Tropinone reductase I is a plant enzyme that reduces the ketone tropinone to tropine, a step in making tropane alkaloids. The stretch used here as the target comes from Pentapetalae and may be one domain of the protein.

Target sequence: MTALVTGGTRGIGHAVVEELAELGATVYTCSRNEEALNKCLQEWSVKGFKVNGCVCDVSSRPQRVKLIQNVSSAFHGKLNILVSSITPM

The binder is a nanobody, a single antibody domain of 117 residues. Residues in both chains are numbered sequentially along the sequences shown.

Starting binder sequence: QVQLVESGGGLVQAGGSLRLSCAASGIDSIMSYMAWYRQDPGKQRALVARIELDGTTKYDDSVKGRFTISRDNAKNTVHLQMNSLKPEDTAVYYCNAKDSYTQAIYWGQGTQVTVSS

Predicted structure:
């Protein structure tokens, strides 16, 4: 089971990443905040979760295109679940 | 799959030296930065040293003058030369890097460094 969760470093997105990973999903996530993403990926690695991620501002079309390319490559074109998270201002 | 693999950890006497290495495999692109973190039992991982693509370095104050970070871009490898080791340097050391093309961030599995009195 593969999932893309946008905005996975805080709030609802973070909780969704953890729930999916606890269920055994391979998760790809993103955040525009490099430090937050680095810290979250560290914590998820310690927990044994299969989570990868890239720095991405999903409000930017070029960055969304790059994100999809990364996900397609990581999942070999097999994405089962997409969760779009709105980042609070 | 992309993977960061650490090596060079072990047991060493206080005042001794170790050289840690970390290789990025499964990537053709250059890392925008590479870094070493360490984790003491019961604590969060803390930055030890970071090196940018342009060679700019940053060190935690506790290791300045004793540790030297370097990178080999042709091999996608980062090293940490650790001299004058102290018992308080005992920790699991983790490699961390960001791919300059994909913007993906990776962590290694860690290597144990133990410094005995």
């Amino acid at each position: 089971m593969t999932a893309l969760v946008t905005g996975g470093t805080r709030g609802i997105g973070h909780a969704v990443v953890e729930e999916l990973a606890e269920l055994g999903a391979t998760v790809y996530t993103c955040s525009r905040n490099e430090e937050a993403l680095n810290k979250c990926l560290q914590e998820w690695s310690v927990k044994g979760f299969k989570v990868n991620g890239c720095v991405c501002d999903v409000s930017s079309r070029p960055q969304r295109v790059k994100l999809i390319q990364n996900v397609s490559s990581a999942f070999h074109g097999k994405l089962n679940i997409l969760v779009s998270s709105i980042t609070p201002m | 799959q992309v993977q960061l693999v650490e090596s060079g950890g072990g047991l060493v006497q206080a005042g001794g030296s170790l050289r840690l290495s970390c290789a990025a495999s499964g990537i053709d692109s250059i890392m925008s930065y590479m870094a070493w973190y360490r984790q003491d039992p019961g604590k969060q991982r803390a930055l030890v040293a970071r090196i940018e693509l342009d060679g700019t370095t940053k060190y935690d104050d506790s290791v300045k003058g004793r540790f030297t970070i370097s990178r080999d871009n042709a091999k996608n490898t980062v090293h940490l030369q650790m001299n004058s080791l102290k018992p308080e340097d005992t920790a699991v050391y983790y490699c961390n890097a960001k791919d300059s093309y994909t913007q993906a961030i990776y962590w290694g599995q860690g290597t144990q460094v133990t410094v005995s009195s």

The site on the target combines helix and strand. Its helical part offers Glu34, Leu37, Asn38, Leu41 and Gln42, with Lys66 and Asn70 further along the chain; its strand part includes Tyr28, Gly53, Cys54 and Val55. It is a mixed surface: one acid, some lysine, several amides and a few greasy side chains. Every structure and every effect on binding described here comes from computation, not from an experiment.

In the starting model, the binder's third loop (CDR3) does much of the work. Its Asn96 hydrogen-bonds to target Asn38, Lys98 forms a salt bridge with Glu34, and Ile105 sits against Leu37, Asn38 and Leu41. The backbones of Tyr101, Thr102, Gln103 and Ile105 hydrogen-bond to the target. Arg50 in CDR2 also pairs with Glu34, while framework residues Tyr37, Arg45 and Trp107 reach Asn38, Leu41 and Gln42.

The first variant carries two changes, tyrosine 33 to tryptophan in CDR1 and tyrosine 106 to histidine in CDR3. Under this pair, the interface with the target is predicted to become stronger, and both changes enter the working design. Tyr33 made only slight contact with target Glu34 and Asn38; Trp33 hydrogen-bonds to Glu34 and lies against it. His106 has no steady contact, Lys98 gains contact with Val55, and Tyr37 loses its hydrogen bond to Asn38. The larger aromatic ring probably helps, but the two changes are not separated.

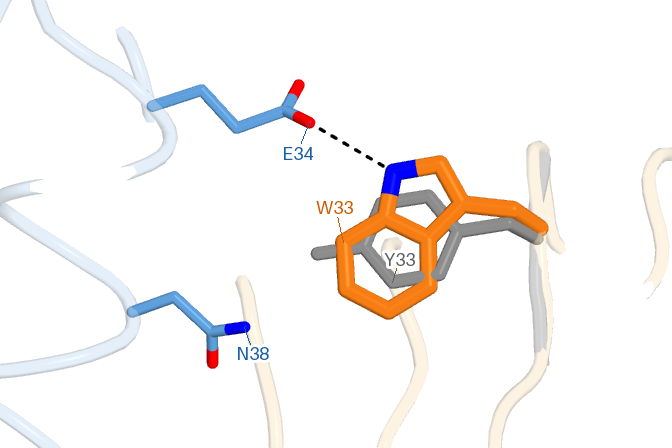
Tyrosine 33 to tryptophan, old side chain gray and new one orange, with target residues Glu34 and Asn38 in blue. Each close-up shows one of several predicted models, with close polar atoms joined by dashes; the text follows the consensus of the predictions, so the two can differ.

The next variant changes tryptophan 33 to aspartate and glutamine 103 to aspartate. With this pair, the modelled association with the target seems to deteriorate badly, and the working design stays as it was. Trp33 had its contacts with Glu34, and Gln103 sat on Val55 with a backbone-to-backbone hydrogen bond. The model finds no reliable placement for either aspartate. A negative charge at 33, next to target Glu34, is a likely problem.

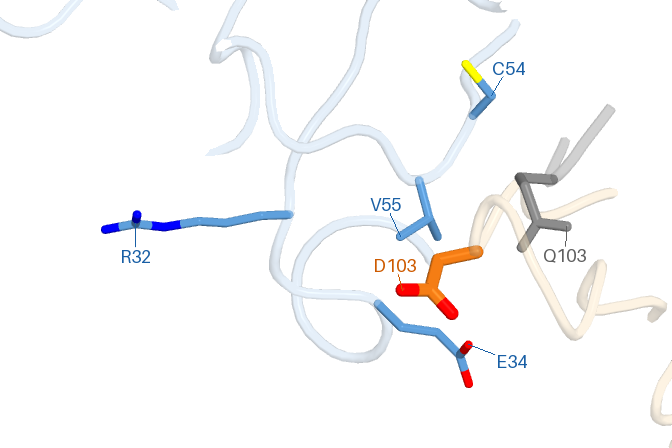
Glutamine 103 to aspartate, laid onto the earlier design's pose, with target residues Arg32, Glu34, Cys54 and Val55.

Another pair is tryptophan 33 to phenylalanine with lysine 98 to leucine. Against the target, it makes for a much worse binder by prediction, and it is dropped. Phe33 still lies against Glu34 but loses the hydrogen bond, and Leu98 gives up the salt bridge to the same residue, keeping only slight contact. Thr102 and Trp107 lose contacts too. Glu34 is charged, and the likely cost is that neither new side chain can answer it with a polar group.

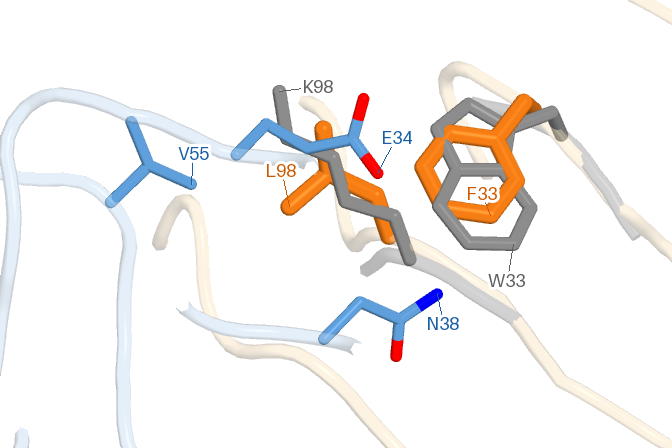
Tryptophan 33 to phenylalanine and lysine 98 to leucine, with target residues Glu34, Asn38 and Val55.

Entry for the variant with asparagine 96 to arginine and isoleucine 105 to valine, both in CDR3. Predicted verdict: severely impaired binder, not kept. Asn96 had hydrogen-bonded to target Asn38, and Ile105 had packed among Leu37, Asn38 and Leu41. With the changes, neither residue can be placed with any certainty. Arginine is much larger than asparagine and charged, which may not suit the spot beside Asn38; the valine's share is unknown.

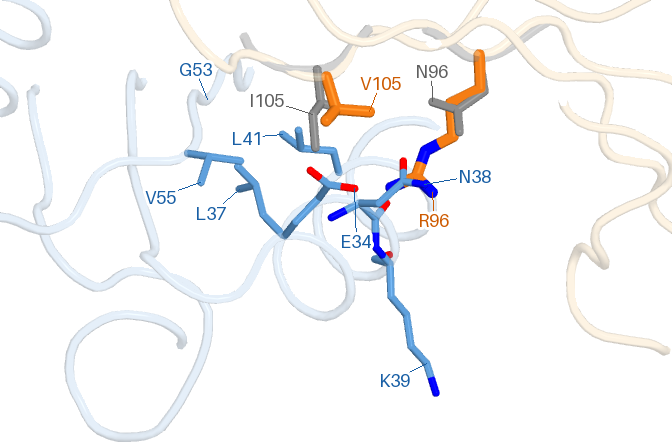
Asparagine 96 to arginine and isoleucine 105 to valine, laid onto the earlier design's pose, with target residues Glu34, Leu37, Asn38, Lys39, Leu41, Gly53 and Val55.

Next come arginine 50 to tyrosine in CDR2 and isoleucine 105 to leucine in CDR3. In this variant, the interaction with the target is predicted to be greatly weakened, so the working design is unchanged. Arg50 by now makes only slight contact with Glu34, whereas Ile105 is well buried and bonded through its backbone to Gly53. The model is unsure where either new residue goes. Tyrosine lacks the positive charge that suits Glu34, but nothing here shows which change does the damage.

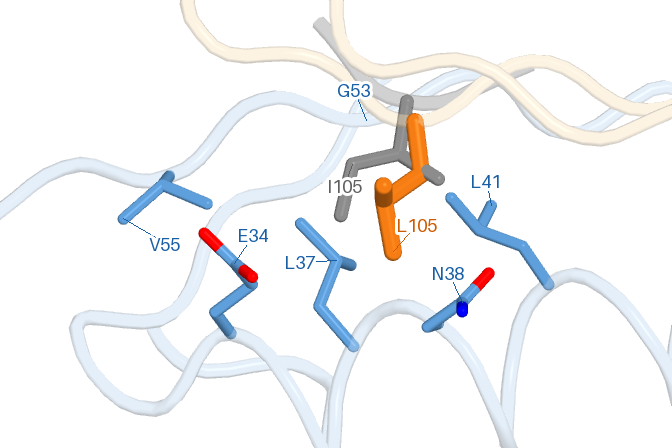
Isoleucine 105 to leucine, laid onto the earlier design's pose, with target residues Glu34, Leu37, Asn38, Leu41, Gly53 and Val55.

Arginine 50 to alanine is then combined with tyrosine 101 to tryptophan. Predicted affinity for this variant goes down sharply, and the changes are discarded. Tyr101, in CDR3, had hydrogen-bonded to target Lys66; Arg50 had lightly touched Glu34. No dependable position emerges for either replacement. Alanine removes a positive charge near an acid, which may contribute.

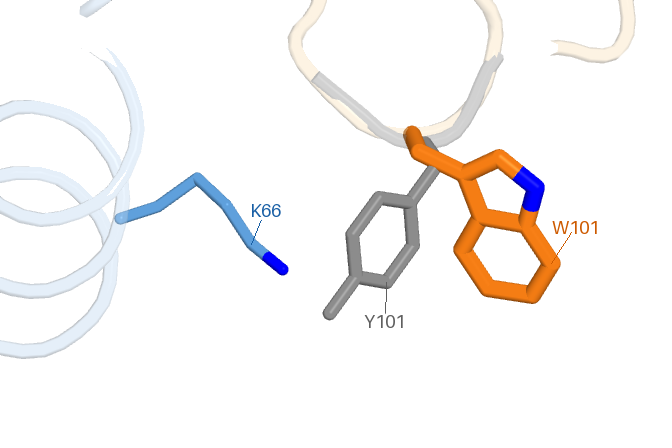
Tyrosine 101 to tryptophan, laid onto the earlier design's pose, with target residue Lys66.

Arginine 50 to histidine and glutamine 103 to methionine follow. Under these changes, the interface with the target is expected to become far weaker, and the working design stands. Gln103 had met Val55 through both its backbone and its side chain, yet neither Met103 nor His50 settles in the model. Methionine should tolerate a greasy neighbor such as Val55, so the contacts offer no clear reason for the fall.

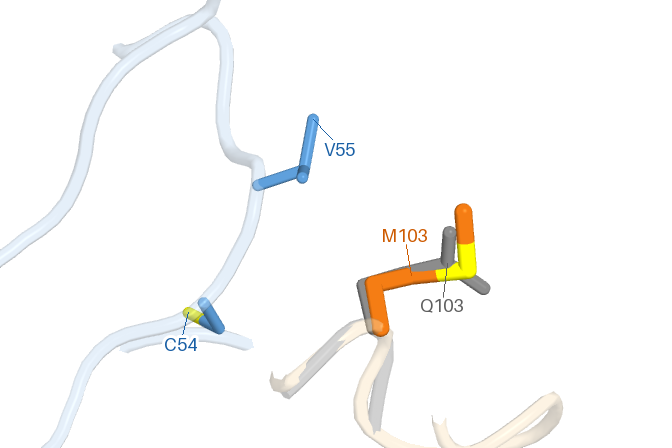
Glutamine 103 to methionine, laid onto the earlier design's pose, with target residues Cys54 and Val55.

In this variant tyrosine 101 becomes aspartate and isoleucine 105 becomes leucine. With the pair, the predicted association with the target seems to improve, and both changes join the working design. Asp101 replaces a hydrogen bond to Lys66 with a salt bridge, a sensible match of opposite charges. Leu105 keeps its backbone bond to Gly53 and its old neighbors, and adds Glu34 and Val55. Arg45 loses a backbone hydrogen bond to Gln42. Leucine 105 failed earlier beside Tyr50, which casts some suspicion on that tyrosine, although residue 101 also differed.

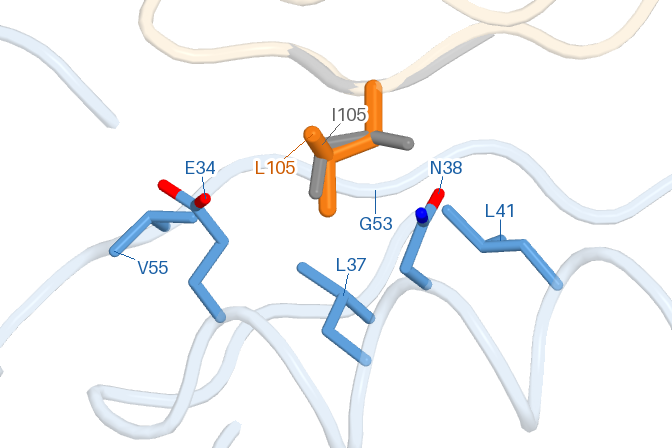
Isoleucine 105 to leucine, with target residues Glu34, Leu37, Asn38, Leu41, Gly53 and Val55.

Arginine 50 to serine is paired with threonine 102 to serine. Against the target, this makes for a much worse binder by prediction, and it is set aside. Ser50 has no steady contact. Ser102 keeps the backbone hydrogen bond to Asn70 but no longer packs on it, and Asp101 loses its salt bridge with Lys66. Serine is smaller than either residue it replaces, so lost reach is a plausible cause.

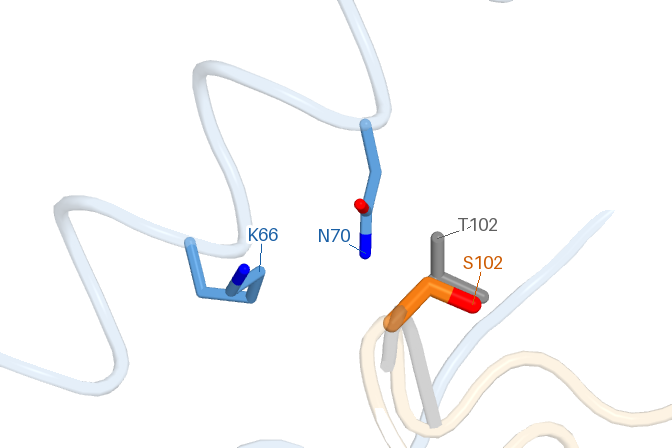
Threonine 102 to serine, with target residues Lys66 and Asn70.

Entry for the variant with arginine 50 to lysine and asparagine 96 to tyrosine. Predicted verdict: severely impaired binder, not carried forward. Lys50 preserves the positive charge near Glu34, while Tyr96 replaces the small amide that bonded to Asn38. Neither is placed with confidence. The bulk of tyrosine is the likelier difficulty, though the pair cannot prove it.

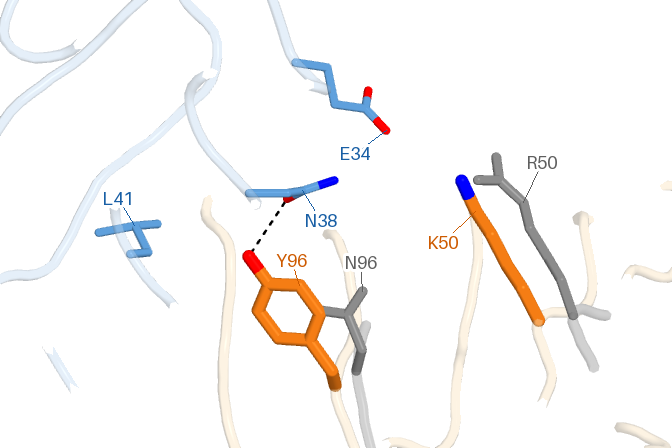
Asparagine 96 to tyrosine and arginine 50 to lysine, with target residues Glu34, Asn38 and Leu41.

The next changes are asparagine 96 to aspartate and aspartate 101 to isoleucine. In this variant, the interaction with the target is predicted to be greatly weakened, and the working design remains. Asp96 still hydrogen-bonds to Asn38. Ile101 cannot form the salt bridge with Lys66 and holds it only through a backbone hydrogen bond. Losing that charge pair probably hurts, but the contacts do not explain so large a drop.

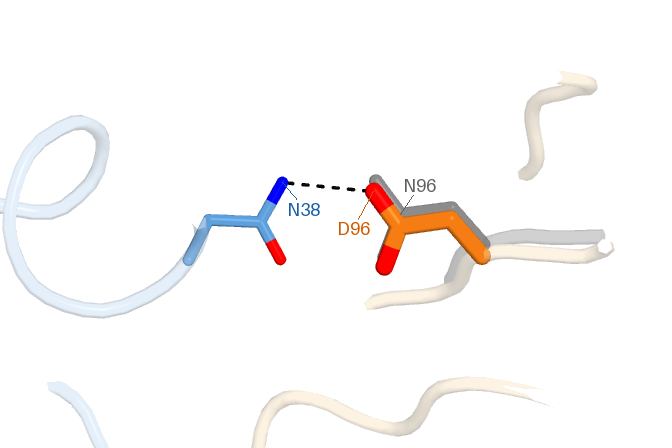
Asparagine 96 to aspartate, with target residue Asn38.

Aspartate 101 to glutamate is tried with glutamine 103 to arginine. Predicted affinity for this variant stays about the same, so the working design is kept. Glu101 has the right charge for Lys66 but makes only slight contact with it. Arg103 retains the backbone bond and packing at Val55 and adds a hydrogen bond to Gln63. The gain at 103 may offset the loss at 101.

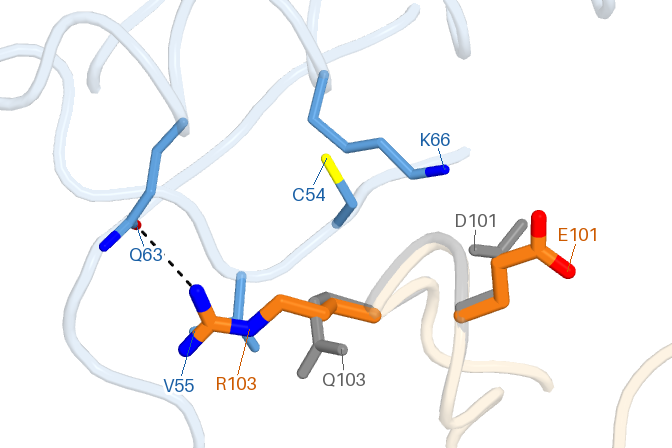
Glutamine 103 to arginine and aspartate 101 to glutamate, with target residues Cys54, Val55, Gln63 and Lys66.

Asparagine 96 to tyrosine now appears with threonine 102 to phenylalanine. Under these changes, the interface with the target is expected to become much weaker, and neither is adopted. Asn96 had its bond to Asn38, and Thr102 both packed on Asn70 and hydrogen-bonded to it through its backbone. The model cannot position either aromatic residue reliably. Both are far bulkier than what they replace, which may be the trouble.

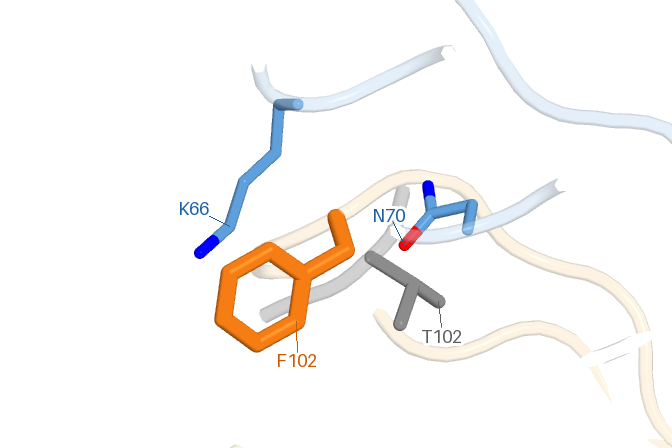
Threonine 102 to phenylalanine, with target residues Lys66 and Asn70.

Tryptophan 33 to lysine comes with aspartate 101 to glutamate. With this pair, the modelled association with the target seems to deteriorate, and the working design is retained. Lys33 forms a salt bridge with Glu34 but gives up tryptophan's packing and hydrogen bond. Glu101 again has only a light touch on Lys66. Charge alone may not replace the broad aromatic ring, though glutamate 101 could share the blame.

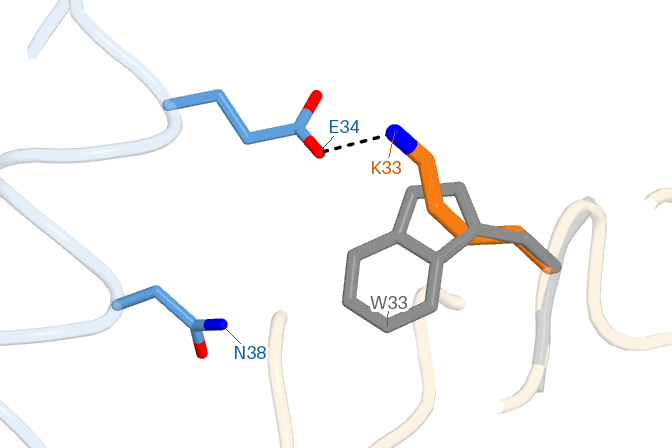
Tryptophan 33 to lysine, with target residues Glu34 and Asn38.

Glutamine 103 to glycine is combined with leucine 105 to isoleucine, the residue found there at the start. Against the target, this makes for a worse binder by prediction, and it is rejected. Both positions keep their backbone hydrogen bonds, to Val55 and Gly53. Gly103, with no side chain, no longer packs on Val55; Ile105 loses contact with Glu34, as does Lys98. Reduced side-chain contact is the probable reason.

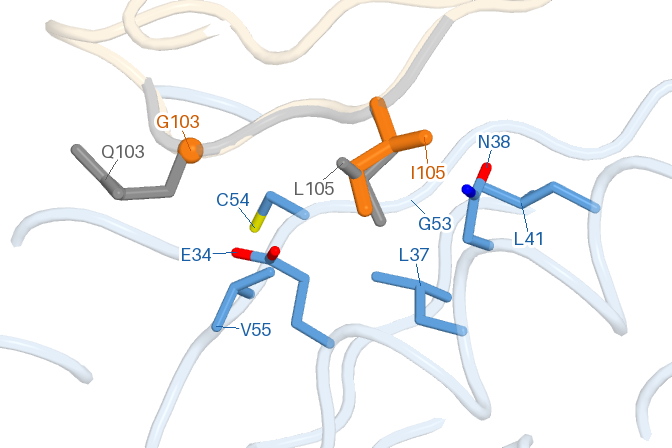
Leucine 105 to isoleucine and glutamine 103 to glycine, with target residues Glu34, Leu37, Asn38, Leu41, Gly53, Cys54 and Val55.

Entry for the variant with asparagine 96 to aspartate and threonine 102 to serine. Predicted verdict: severely impaired binder, not kept. Asp96 still bonds to Asn38, and Ser102 still bonds to Asn70 through its backbone. Only the packing of residue 102 on Asn70 disappears. That is too little to account for the size of the fall.

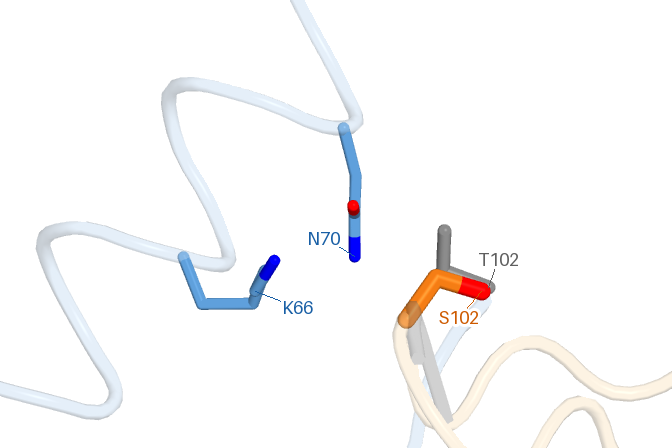
Threonine 102 to serine, with target residues Lys66 and Asn70.

Arginine 50 to glycine is joined by alanine 104 to methionine in CDR3. In this variant, the interaction with the target is predicted to be weakened, and the working design does not change. Met104 packs on Tyr28 and Asn52, where Ala104 only grazed Tyr28, Gly53 and Cys54. Gly50 has no steady contact. Added packing at 104 does not rescue the pair, and losing the charge at 50 may matter.

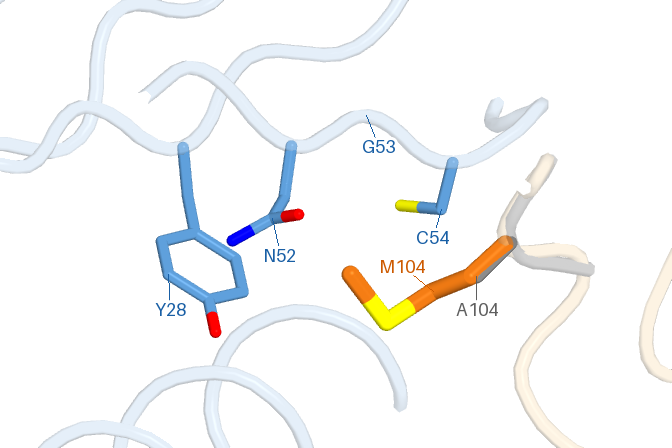
Alanine 104 to methionine, with target residues Tyr28, Asn52, Gly53 and Cys54.

Lysine 98 to glutamate and threonine 102 to leucine make up this variant. Predicted affinity goes down sharply, and the changes are not adopted. Glu98 puts a negative charge close to Glu34, where Lys98 had formed a salt bridge. Leu102 packs on Asn70 but loses the backbone hydrogen bond. Asp101 swaps its salt bridge with Lys66 for a backbone hydrogen bond, and Leu105 loses Glu34. Repulsion between the two acids is a likely contributor.

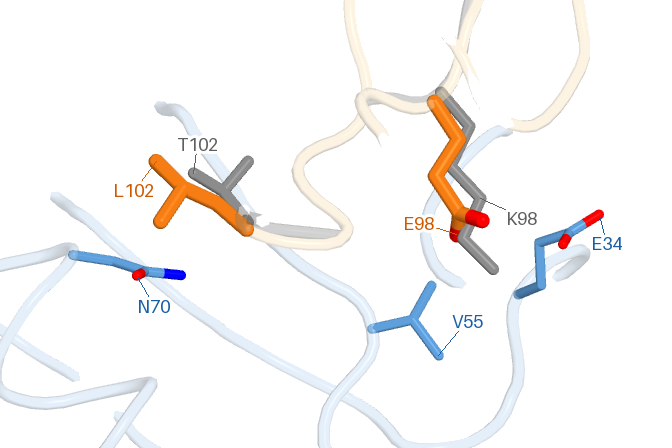
Threonine 102 to leucine and lysine 98 to glutamate, with target residues Glu34, Val55 and Asn70.

The best design overall is therefore the working design with tryptophan 33, aspartate 101, leucine 105 and histidine 106. It is predicted to bind far better than the starting binder.

Final binder sequence: QVQLVESGGGLVQAGGSLRLSCAASGIDSIMSWMAWYRQDPGKQRALVARIELDGTTKYDDSVKGRFTISRDNAKNTVHLQMNSLKPEDTAVYYCNAKDSDTQALHWGQGTQVTVSS

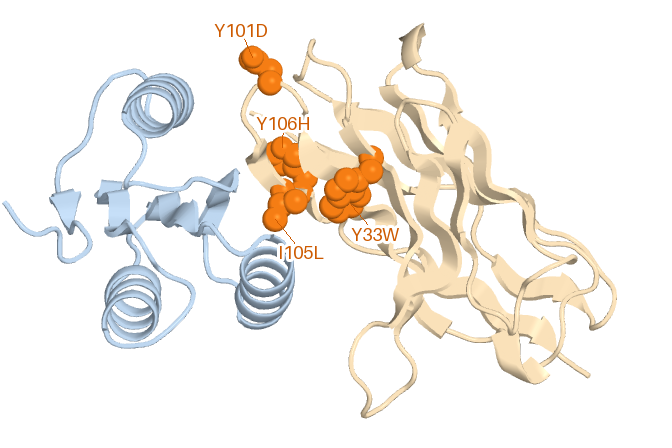
The whole final complex, target pale blue and binder pale orange, with the side chains that differ from the start as orange spheres.

For this target, the predictions favor a binder that answers each part of the site in kind. Glu34 wants a large aromatic residue that can also hydrogen-bond, as tryptophan does at 33, and a positive charge at 98. Acids near it look risky, and leucine at 98 also came with a large loss. Lys66 wants an acid at 101, and aspartate reaches it better than glutamate. The greasy patch around Leu37, Leu41 and Val55 suits leucine at 105, with isoleucine reaching slightly less of it.

Other positions seem best left alone. Asparagine 96 faces Asn38, and arginine, tyrosine and aspartate all came with large losses there, the last even with its hydrogen bond intact. Threonine 102 both packs on and bonds to Asn70; serine, phenylalanine and leucine each appeared in much weaker variants. At 103 the backbone bond to Val55 matters alongside a side chain that can cover it: glutamine works, arginine seems tolerable, and aspartate, methionine and glycine accompanied losses. Arginine 50 touches Glu34 only lightly in the final model, yet every variant that replaced it was predicted to be worse. Since all the changes came in pairs, these are leanings about single positions, not proofs.